A phenylalanine on a helix of the target, vacuolar protein sorting-associated protein 51 homolog from asterids, marked one end of a binding site lined with leucine, isoleucine and valine. The starting design was a 74-residue minibinder with three helices. All structures and binding outcomes described here were computed, and none was measured.

Target sequence: MRTQKISVLLKKRFAAPNWVKESVITTIVKLSLKSLQEFVRLQTFNRSGFQQIQLDIHFLKFTLKRIAEDEAAVDFLLDEVIVSTAERCLDPVPLEPPILDRLVQTKLAKTSEQSMPS

Starting design: MSESNLSSASEIEDFSELISFIADEIEENEELINDDPEDVEDFLDSIEDKLEDSSIASPLSDEVLDEIKSELLS

In silico complex, binder last:
């Protein structure tokens, strides 16, 4: 049945810039990161928890850049997660950048080792 | 069993692993990532199947995927 595709085309003719043709990737990434932020806002973190999230977010930044078309939106959402975590942490002492960079590269190497079996 | 604050940090790490997994799947299945709802549904169903077989499956992954399906396929 091709009726649904005809309906989509007609909808595009009568609508402003169309959300149906927006990047599926952008939607998946934004919803995932919003869900992560909402989950973080329900938690309470100590210093090591805050630093763990710094690591996780920096790891995600590299991963998501491979697929995201709107990198600025991704960077903004990732930064909001870190800000939200600091607000939920009584002692938000960040990892220093050189240490964070090394830990991120270690995590990236571990992910390559765990490549998915098929 | 465990109710400590350490479970919260572990859940954030699991959440970030879920997002990384989804990103890897997007990159490997680009042919399904298009504006055809049937292809997108096939992609998301495949992710759900793989997550049930993996150690990163959780109630949070179910909620995230349900939200994505609702937005893209409704």
């Amino acid at each position: 049945m091709r009726t649904q595709k005809i309906s989509v085309l007609l909808k595009k003719r009568f609508a402003a810039p169309n959300w149906v043709k927006e990047s599926v990737i952008t939607t998946i990434v934004k919803l995932s990161l919003k869900s992560l932020q909402e989950f973080v806002r329900l938690q309470t973190f100590n210093r090591s928890g805050f630093q763990q999230i710094q690591l996780d977010i920096h790891f995600l930044k590299f991963t998501l850049k491979r697929i995201a078309e709107d990198e600025a939106a991704v960077d903004f959402l990732l930064d909001e997660v870190i800000v939200s975590t600091a607000e939920r942490c009584l002692d938000p002492v960040p990892l220093e950048p050189p240490i964070l960079d090394r830990l991120v590269q270690t995590k990236l190497a571990k992910t390559s080792e765990q490549s998915m079996p098929s | 069993m465990s109710e400590s604050n350490l479970s919260s940090a572990s859940e954030i790490e699991d959440f970030s692993e879920l997002i990384s997994f989804i990103a890897d799947e997007i990159e490997e299945n680009e042919e399904l990532i298009n504006d055809d709802p049937e292809d997108v549904e096939d992609f998301l169903d495949s992710i759900e199947d793989k997550l049930e077989d993996s150690s990163i499956a959780s109630p949070l992954s179910d909620e995230v995927l349900d939200e994505i399906k609702s937005e893209l396929l409704s």

That phenylalanine, target Phe39, lay against binder Glu11, Ile12, Phe15 and Leu60. The binder's first helix ran along the site from target Gln43 to Arg66, while its third helix covered target Thr27, Ile28 and Leu31. The second helix made little contact.

## Variant 1: P37K

P37K made the design much less likely to bind, by the model. Binder Pro37, in the second helix, had no stable contact with the target, and with lysine there the binder could not be placed reliably. The contacts did not explain the drop, and the starting design was retained.

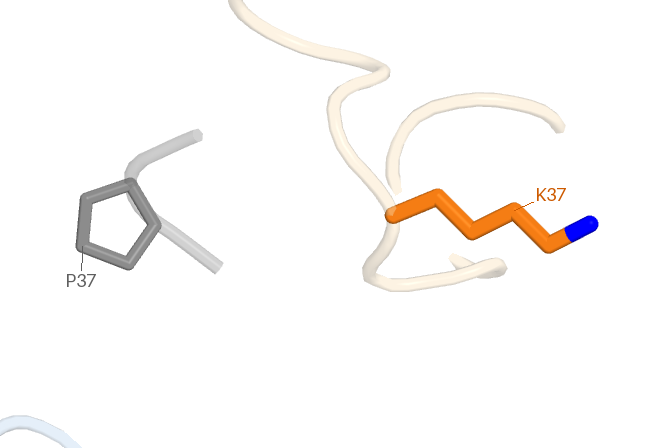
P37K overlaid on the earlier pose, with the old side chain gray, the new one orange, and no target residue (blue in close-ups) near enough to draw. The close-ups each come from a single predicted structure, whose polar contacts are dashed; the discussion ignores those that don't recur across predictions.

## Variant 2: S16I/P37K

S16I/P37K came out far behind the starting design in the prediction. In the first helix, binder Ser16 had touched target Leu60, whereas isoleucine also reached Leu36, Asp56 and Ile57. Binder Lys37 only grazed target Ala16. The binder shifted, and its Ile19 lost target Leu64. Wider contact at position 16 did not rescue a design carrying P37K, and neither mutation was kept.

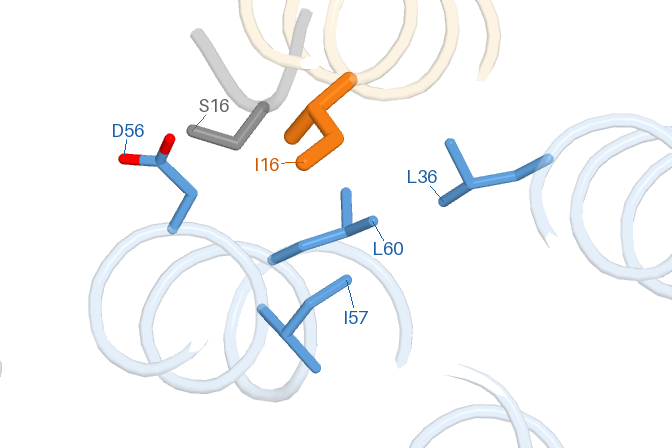
S16I with target Leu36, Asp56, Ile57 and Leu60.

## Variant 3: L60A/E67R

L60A/E67R, both in the third helix, was predicted to bind better and became the best design so far. Binder Arg67 kept the hydrogen bond that glutamate had made to target Ser35, and added contact with Leu31 and a salt bridge to Glu38. Binder Ala60 lacked leucine's steady contact with target Phe39. Placing a positive charge near the target's glutamate was a plausible source of the gain, although neither mutation was tested alone.

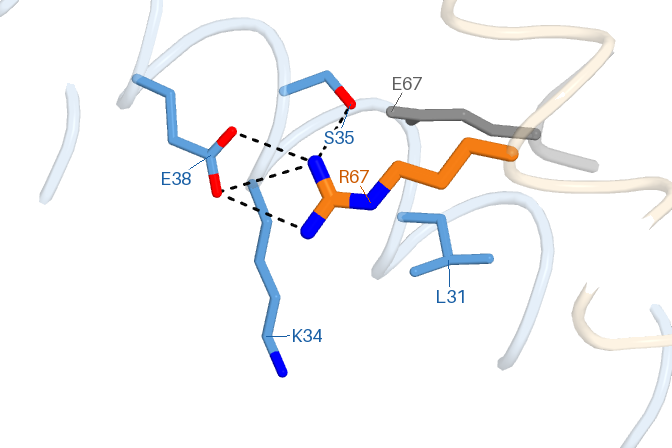
E67R with target Leu31, Lys34, Ser35 and Glu38.

## Variant 4: E71D

With E71D, the design was expected to be a much weaker binder, so glutamate stayed. Binder Glu71, in the third helix, had rested on target Thr27 and Leu31. The shorter aspartate kept Leu31 and made a backbone hydrogen bond with target Arg13 as the pose moved. Binder Arg67 lost its salt bridge, and binder Leu72 left target Thr27 and Ile28, suggesting that the shortening had unseated this helix.

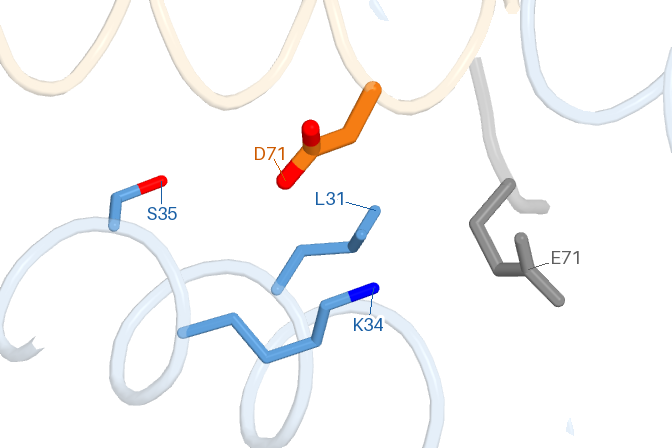
E71D with target Leu31, Lys34 and Ser35, the old binder overlaid on the new pose.

## Variant 5: D24S/E30Q

D24S/E30Q left predicted binding about the same and was not adopted. Serine removed the salt bridge from binder Asp24, in the first helix, to target Arg66. In the following loop, binder Gln30 made a hydrogen bond to target Lys21 in place of glutamate's salt bridge. These charge pairs seemed dispensable, perhaps partly because binder Glu27 still paired with target Arg66.

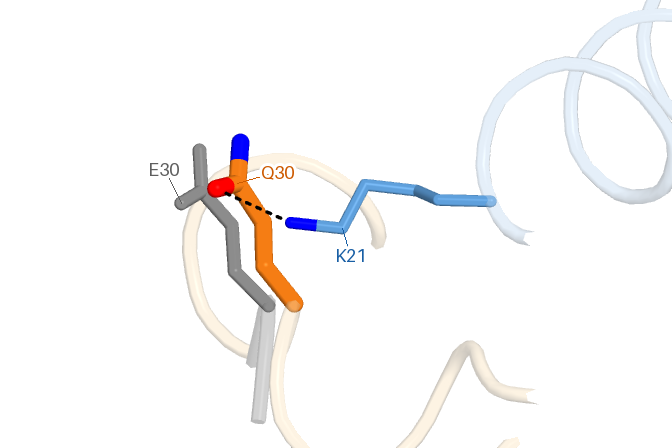
E30Q with target Lys21.

## Variant 6: E13R

E13R came out ahead in the prediction and was carried forward. Binder Glu13, in the first helix, had held its negative charge against target Asp56. Arginine formed a salt bridge with that aspartate and also lay against target Gln52. Nearby, binder Ala9 gained a backbone hydrogen bond to the same glutamine, while binder Ser16 drew back from target Leu60. Turning repulsion into attraction was the likeliest reason for the gain.

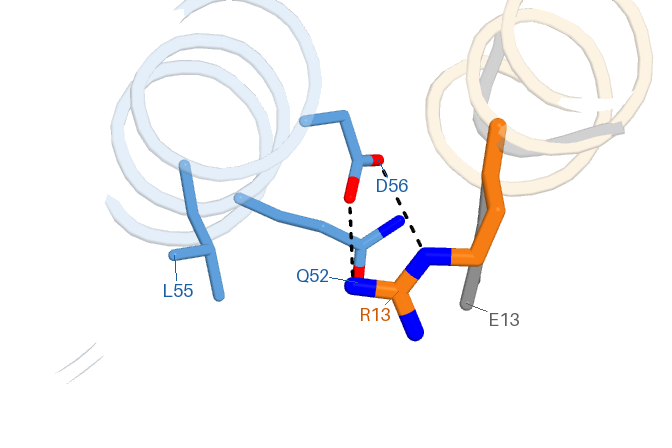
E13R with target Gln52, Leu55 and Asp56.

## Variant 7: S16T/E71Y

S16T/E71Y was predicted to bind worse than the best design so far and was dropped. Binder Thr16 settled against target Leu60, which serine had only brushed, and binder Tyr71 met target Thr27 and Leu31 as glutamate had. Elsewhere, packing was lost between binder Glu27 and target Arg66, and between binder Leu72 and target Val24. The added bulk may have disturbed the fit, but the cost could not be assigned to either mutation.

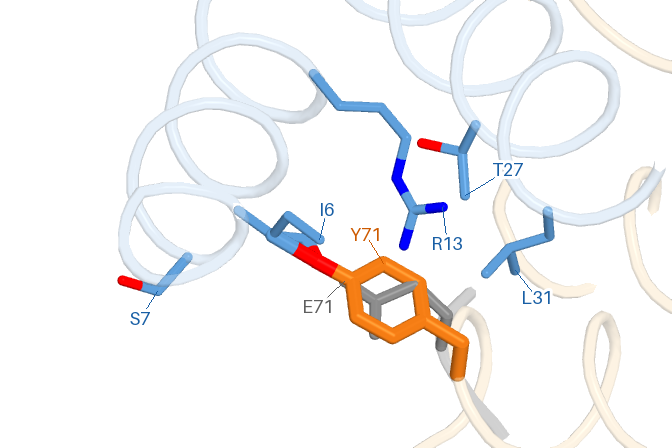
E71Y with target Ile6, Ser7, Arg13, Thr27 and Leu31.

## Variant 8: A9D/N34Q

By the model, A9D/N34Q was less likely to bind, and it was set aside. In the first helix, binder Asp9 kept alanine's contact with target Gly49 and added Ile53, but lost the backbone hydrogen bond to Gln52. In the loop, binder Asn34 had skimmed target Val20, whereas glutamine leaned on Lys21. Pressing a carboxylate against isoleucine may have been costly, though the neighbouring binder residues Ile33 and Asp35 also lost contacts.

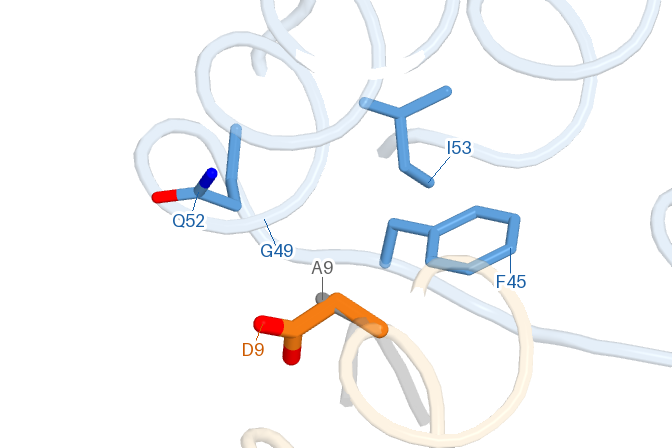
A9D with target Phe45, Gly49, Gln52 and Ile53.

## Variant 9: I19R/N34V

I19R/N34V fell far behind in the prediction and was discarded. Binder Ile19 had sat midway along the first helix among target Ser32, Leu36, Leu60 and Leu64, while binder Asn34 hardly reached the target. No dependable arrangement of the mutated complex emerged. Forcing a long, charged side chain into a leucine-lined pocket was the probable cause, although a contribution from the loop valine could not be excluded.

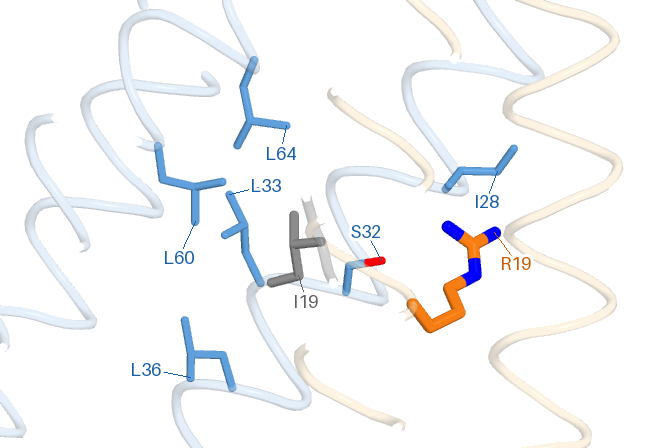
I19R overlaid on the earlier pose, with target Ile28, Ser32, Leu33, Leu36, Leu60 and Leu64.

## Variant 10: L6I/E11Q

L6I/E11Q came out about level in the prediction and was not kept. Binder Leu6, in the opening loop, had only brushed target Asn46 and Ser48, and isoleucine found no lasting contact. Binder Gln11 lay against target Phe39 just as glutamate had, suggesting that this first-helix contact did not depend on charge.

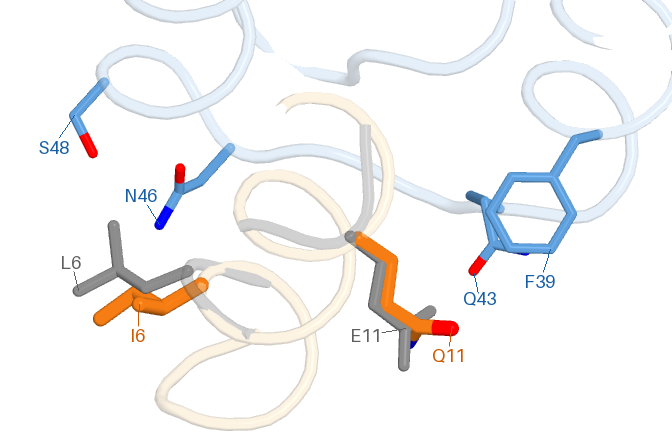
L6I/E11Q with target Phe39, Gln43, Asn46 and Ser48.

## Variant 11: L73K

L73K was expected to give a much weaker binder and was rejected. Neither leucine nor lysine at this position, at the end of the third helix, touched the target consistently. Yet binder Leu72 lost target Val24 and Ile28, and binder Asp35 lost target Val20. The effect appeared indirect: the original leucine may have supported the binder's own fold and so held its neighbour in place.

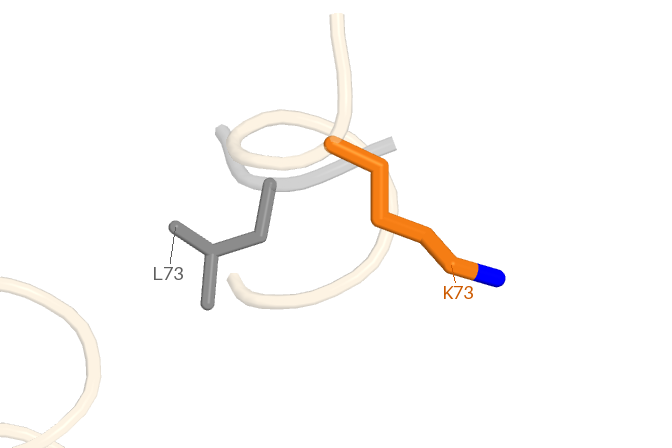
L73K with the old binder overlaid on the new pose and no target residue near enough to draw.

## Variant 12: A23M/R67P

A23M/R67P was predicted to bind far worse and went no further. In the first helix, binder Ala23 had touched target Ile67, whereas methionine reached Val29 and Leu64. Binder Pro67 lost arginine's bonds to target Ser35 and Glu38. The pose changed, and the salt bridge from binder Arg13 to target Asp56 also broke. Proline could have distorted the third helix, or methionine could have crowded the interface; this variant did not separate the two.

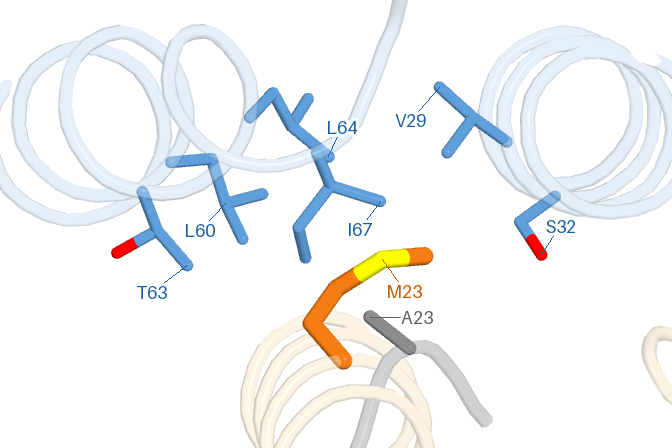
A23M with target Val29, Ser32, Leu60, Thr63, Leu64 and Ile67.

## Variant 13: P37K/V64L

P37K/V64L was more likely to bind, by the model, and became the best design so far. In the third helix, binder Val64 had touched target Ser32, and the longer leucine extended to Leu31 as well. Binder Pro37 had by now lain against target Ser7, while lysine had no regular partner. The added hydrophobic contact was a reasonable explanation, but V64L was never tested alone. The contacts did not show why P37K, so costly in the starting design, was accommodated here.

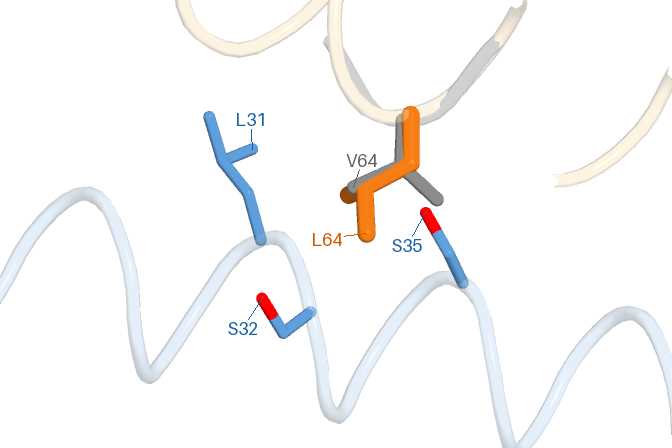
V64L with target Leu31, Ser32 and Ser35.

## Variant 14: E41R

Predicted binding was essentially unchanged by E41R, which was not adopted. Neither glutamate nor arginine at this second-helix position held a contact with the target, so the reversed charge presumably had no partner to act on.

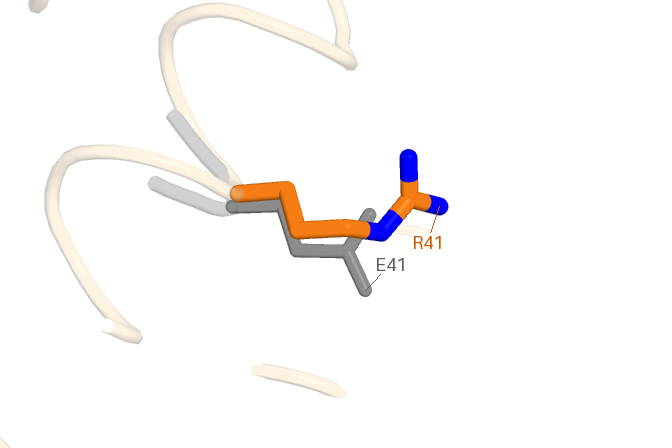
E41R, with no target residue near enough to draw.

## Variant 15: I12V

I12V was expected to bind about as well as the best design so far, and isoleucine stayed. Both side chains reached from the first helix to target Phe39, Val40, Phe45 and Ile53. Valine is also branched and hydrophobic, and apparently filled this pocket adequately despite being a carbon smaller.

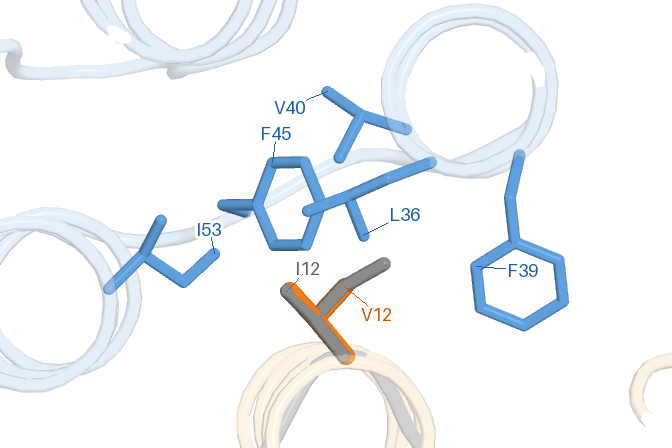
I12V with target Leu36, Phe39, Val40, Phe45 and Ile53.

## Variant 16: S70D

S70D came out neither ahead nor behind in the prediction and was left out. Binder Ser70, in the third helix, had no persistent target contact, and aspartate gained none. The added charge probably remained in solvent.

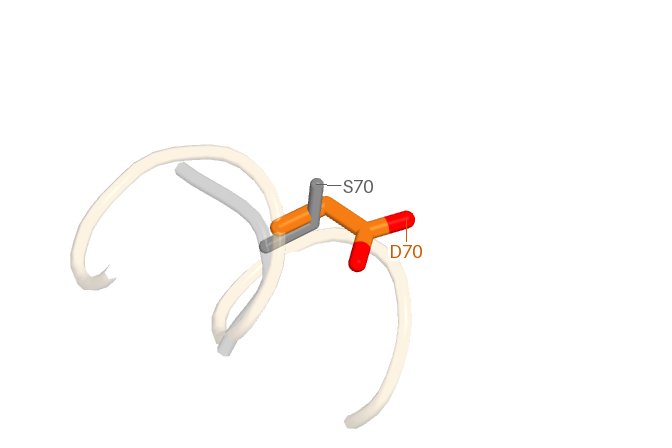
S70D, with no target residue close enough to show.

## Variant 17: F15L

F15L was predicted to bind much worse, so phenylalanine was retained. Binder Phe15, in the first helix, had lain against target Ser35, Leu36 and Phe39, and leucine touched the same residues. However, binder Ser8 lost target Phe45, binder Arg67 lost its hydrogen bond to target Ser35, and the second helix picked up target Trp19. The broad aromatic ring may have seated the binder in a way that the smaller leucine could not.

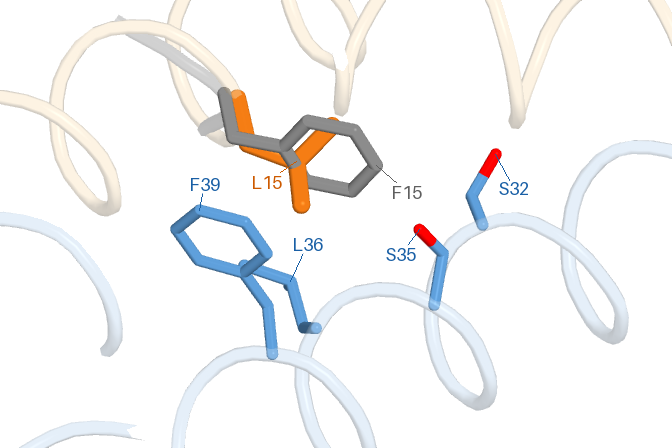
F15L with target Ser32, Ser35, Leu36 and Phe39.

## The final design and the target's preferences

The best design overall was variant 13, carrying E13R/P37K/L60A/V64L/E67R. It was predicted to bind far better than the starting design, and its interface was modelled with confidence.

Final design: MSESNLSSASEIRDFSELISFIADEIEENEELINDDKEDVEDFLDSIEDKLEDSSIASPASDELLDRIKSELLS

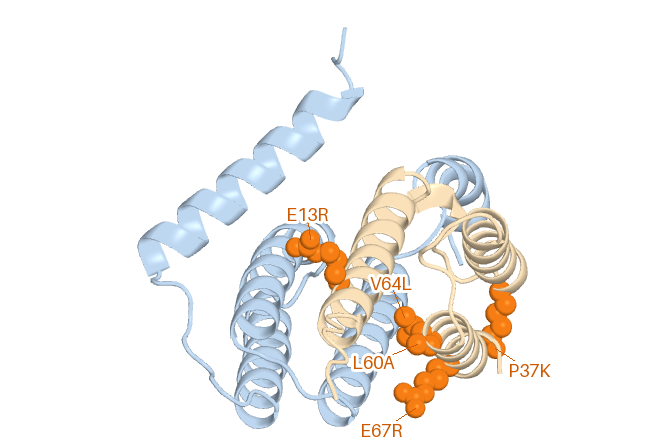
The whole final complex, with the target pale blue, the binder pale orange and the side chains that differ from the start as orange spheres.

The predictions favored a hydrophobic face on the binder's first helix: isoleucine or valine at position 12, an aromatic ring at 15 beside target Phe39, and isoleucine at 19 among the target's leucines. On the third helix, binder Leu64, Ile68 and Leu72 covered the target from Val24 to Ser32. Around this core, the predictions favored arginine at binder position 13, facing target Asp56, and probably at 67, facing target Glu38. Charge seemed to matter little at binder positions 11, 24, 30, 41 and 70.

The predictions argued against shrinking binder Phe15 to leucine, shortening Glu71 to aspartate, or replacing Leu73 with lysine, even though that leucine made no steady contact. Less certainly, because these came in pairs of mutations, they disfavored aspartate at binder position 9, arginine at 19, extra bulk at 16, 23 or 71, and proline at 67.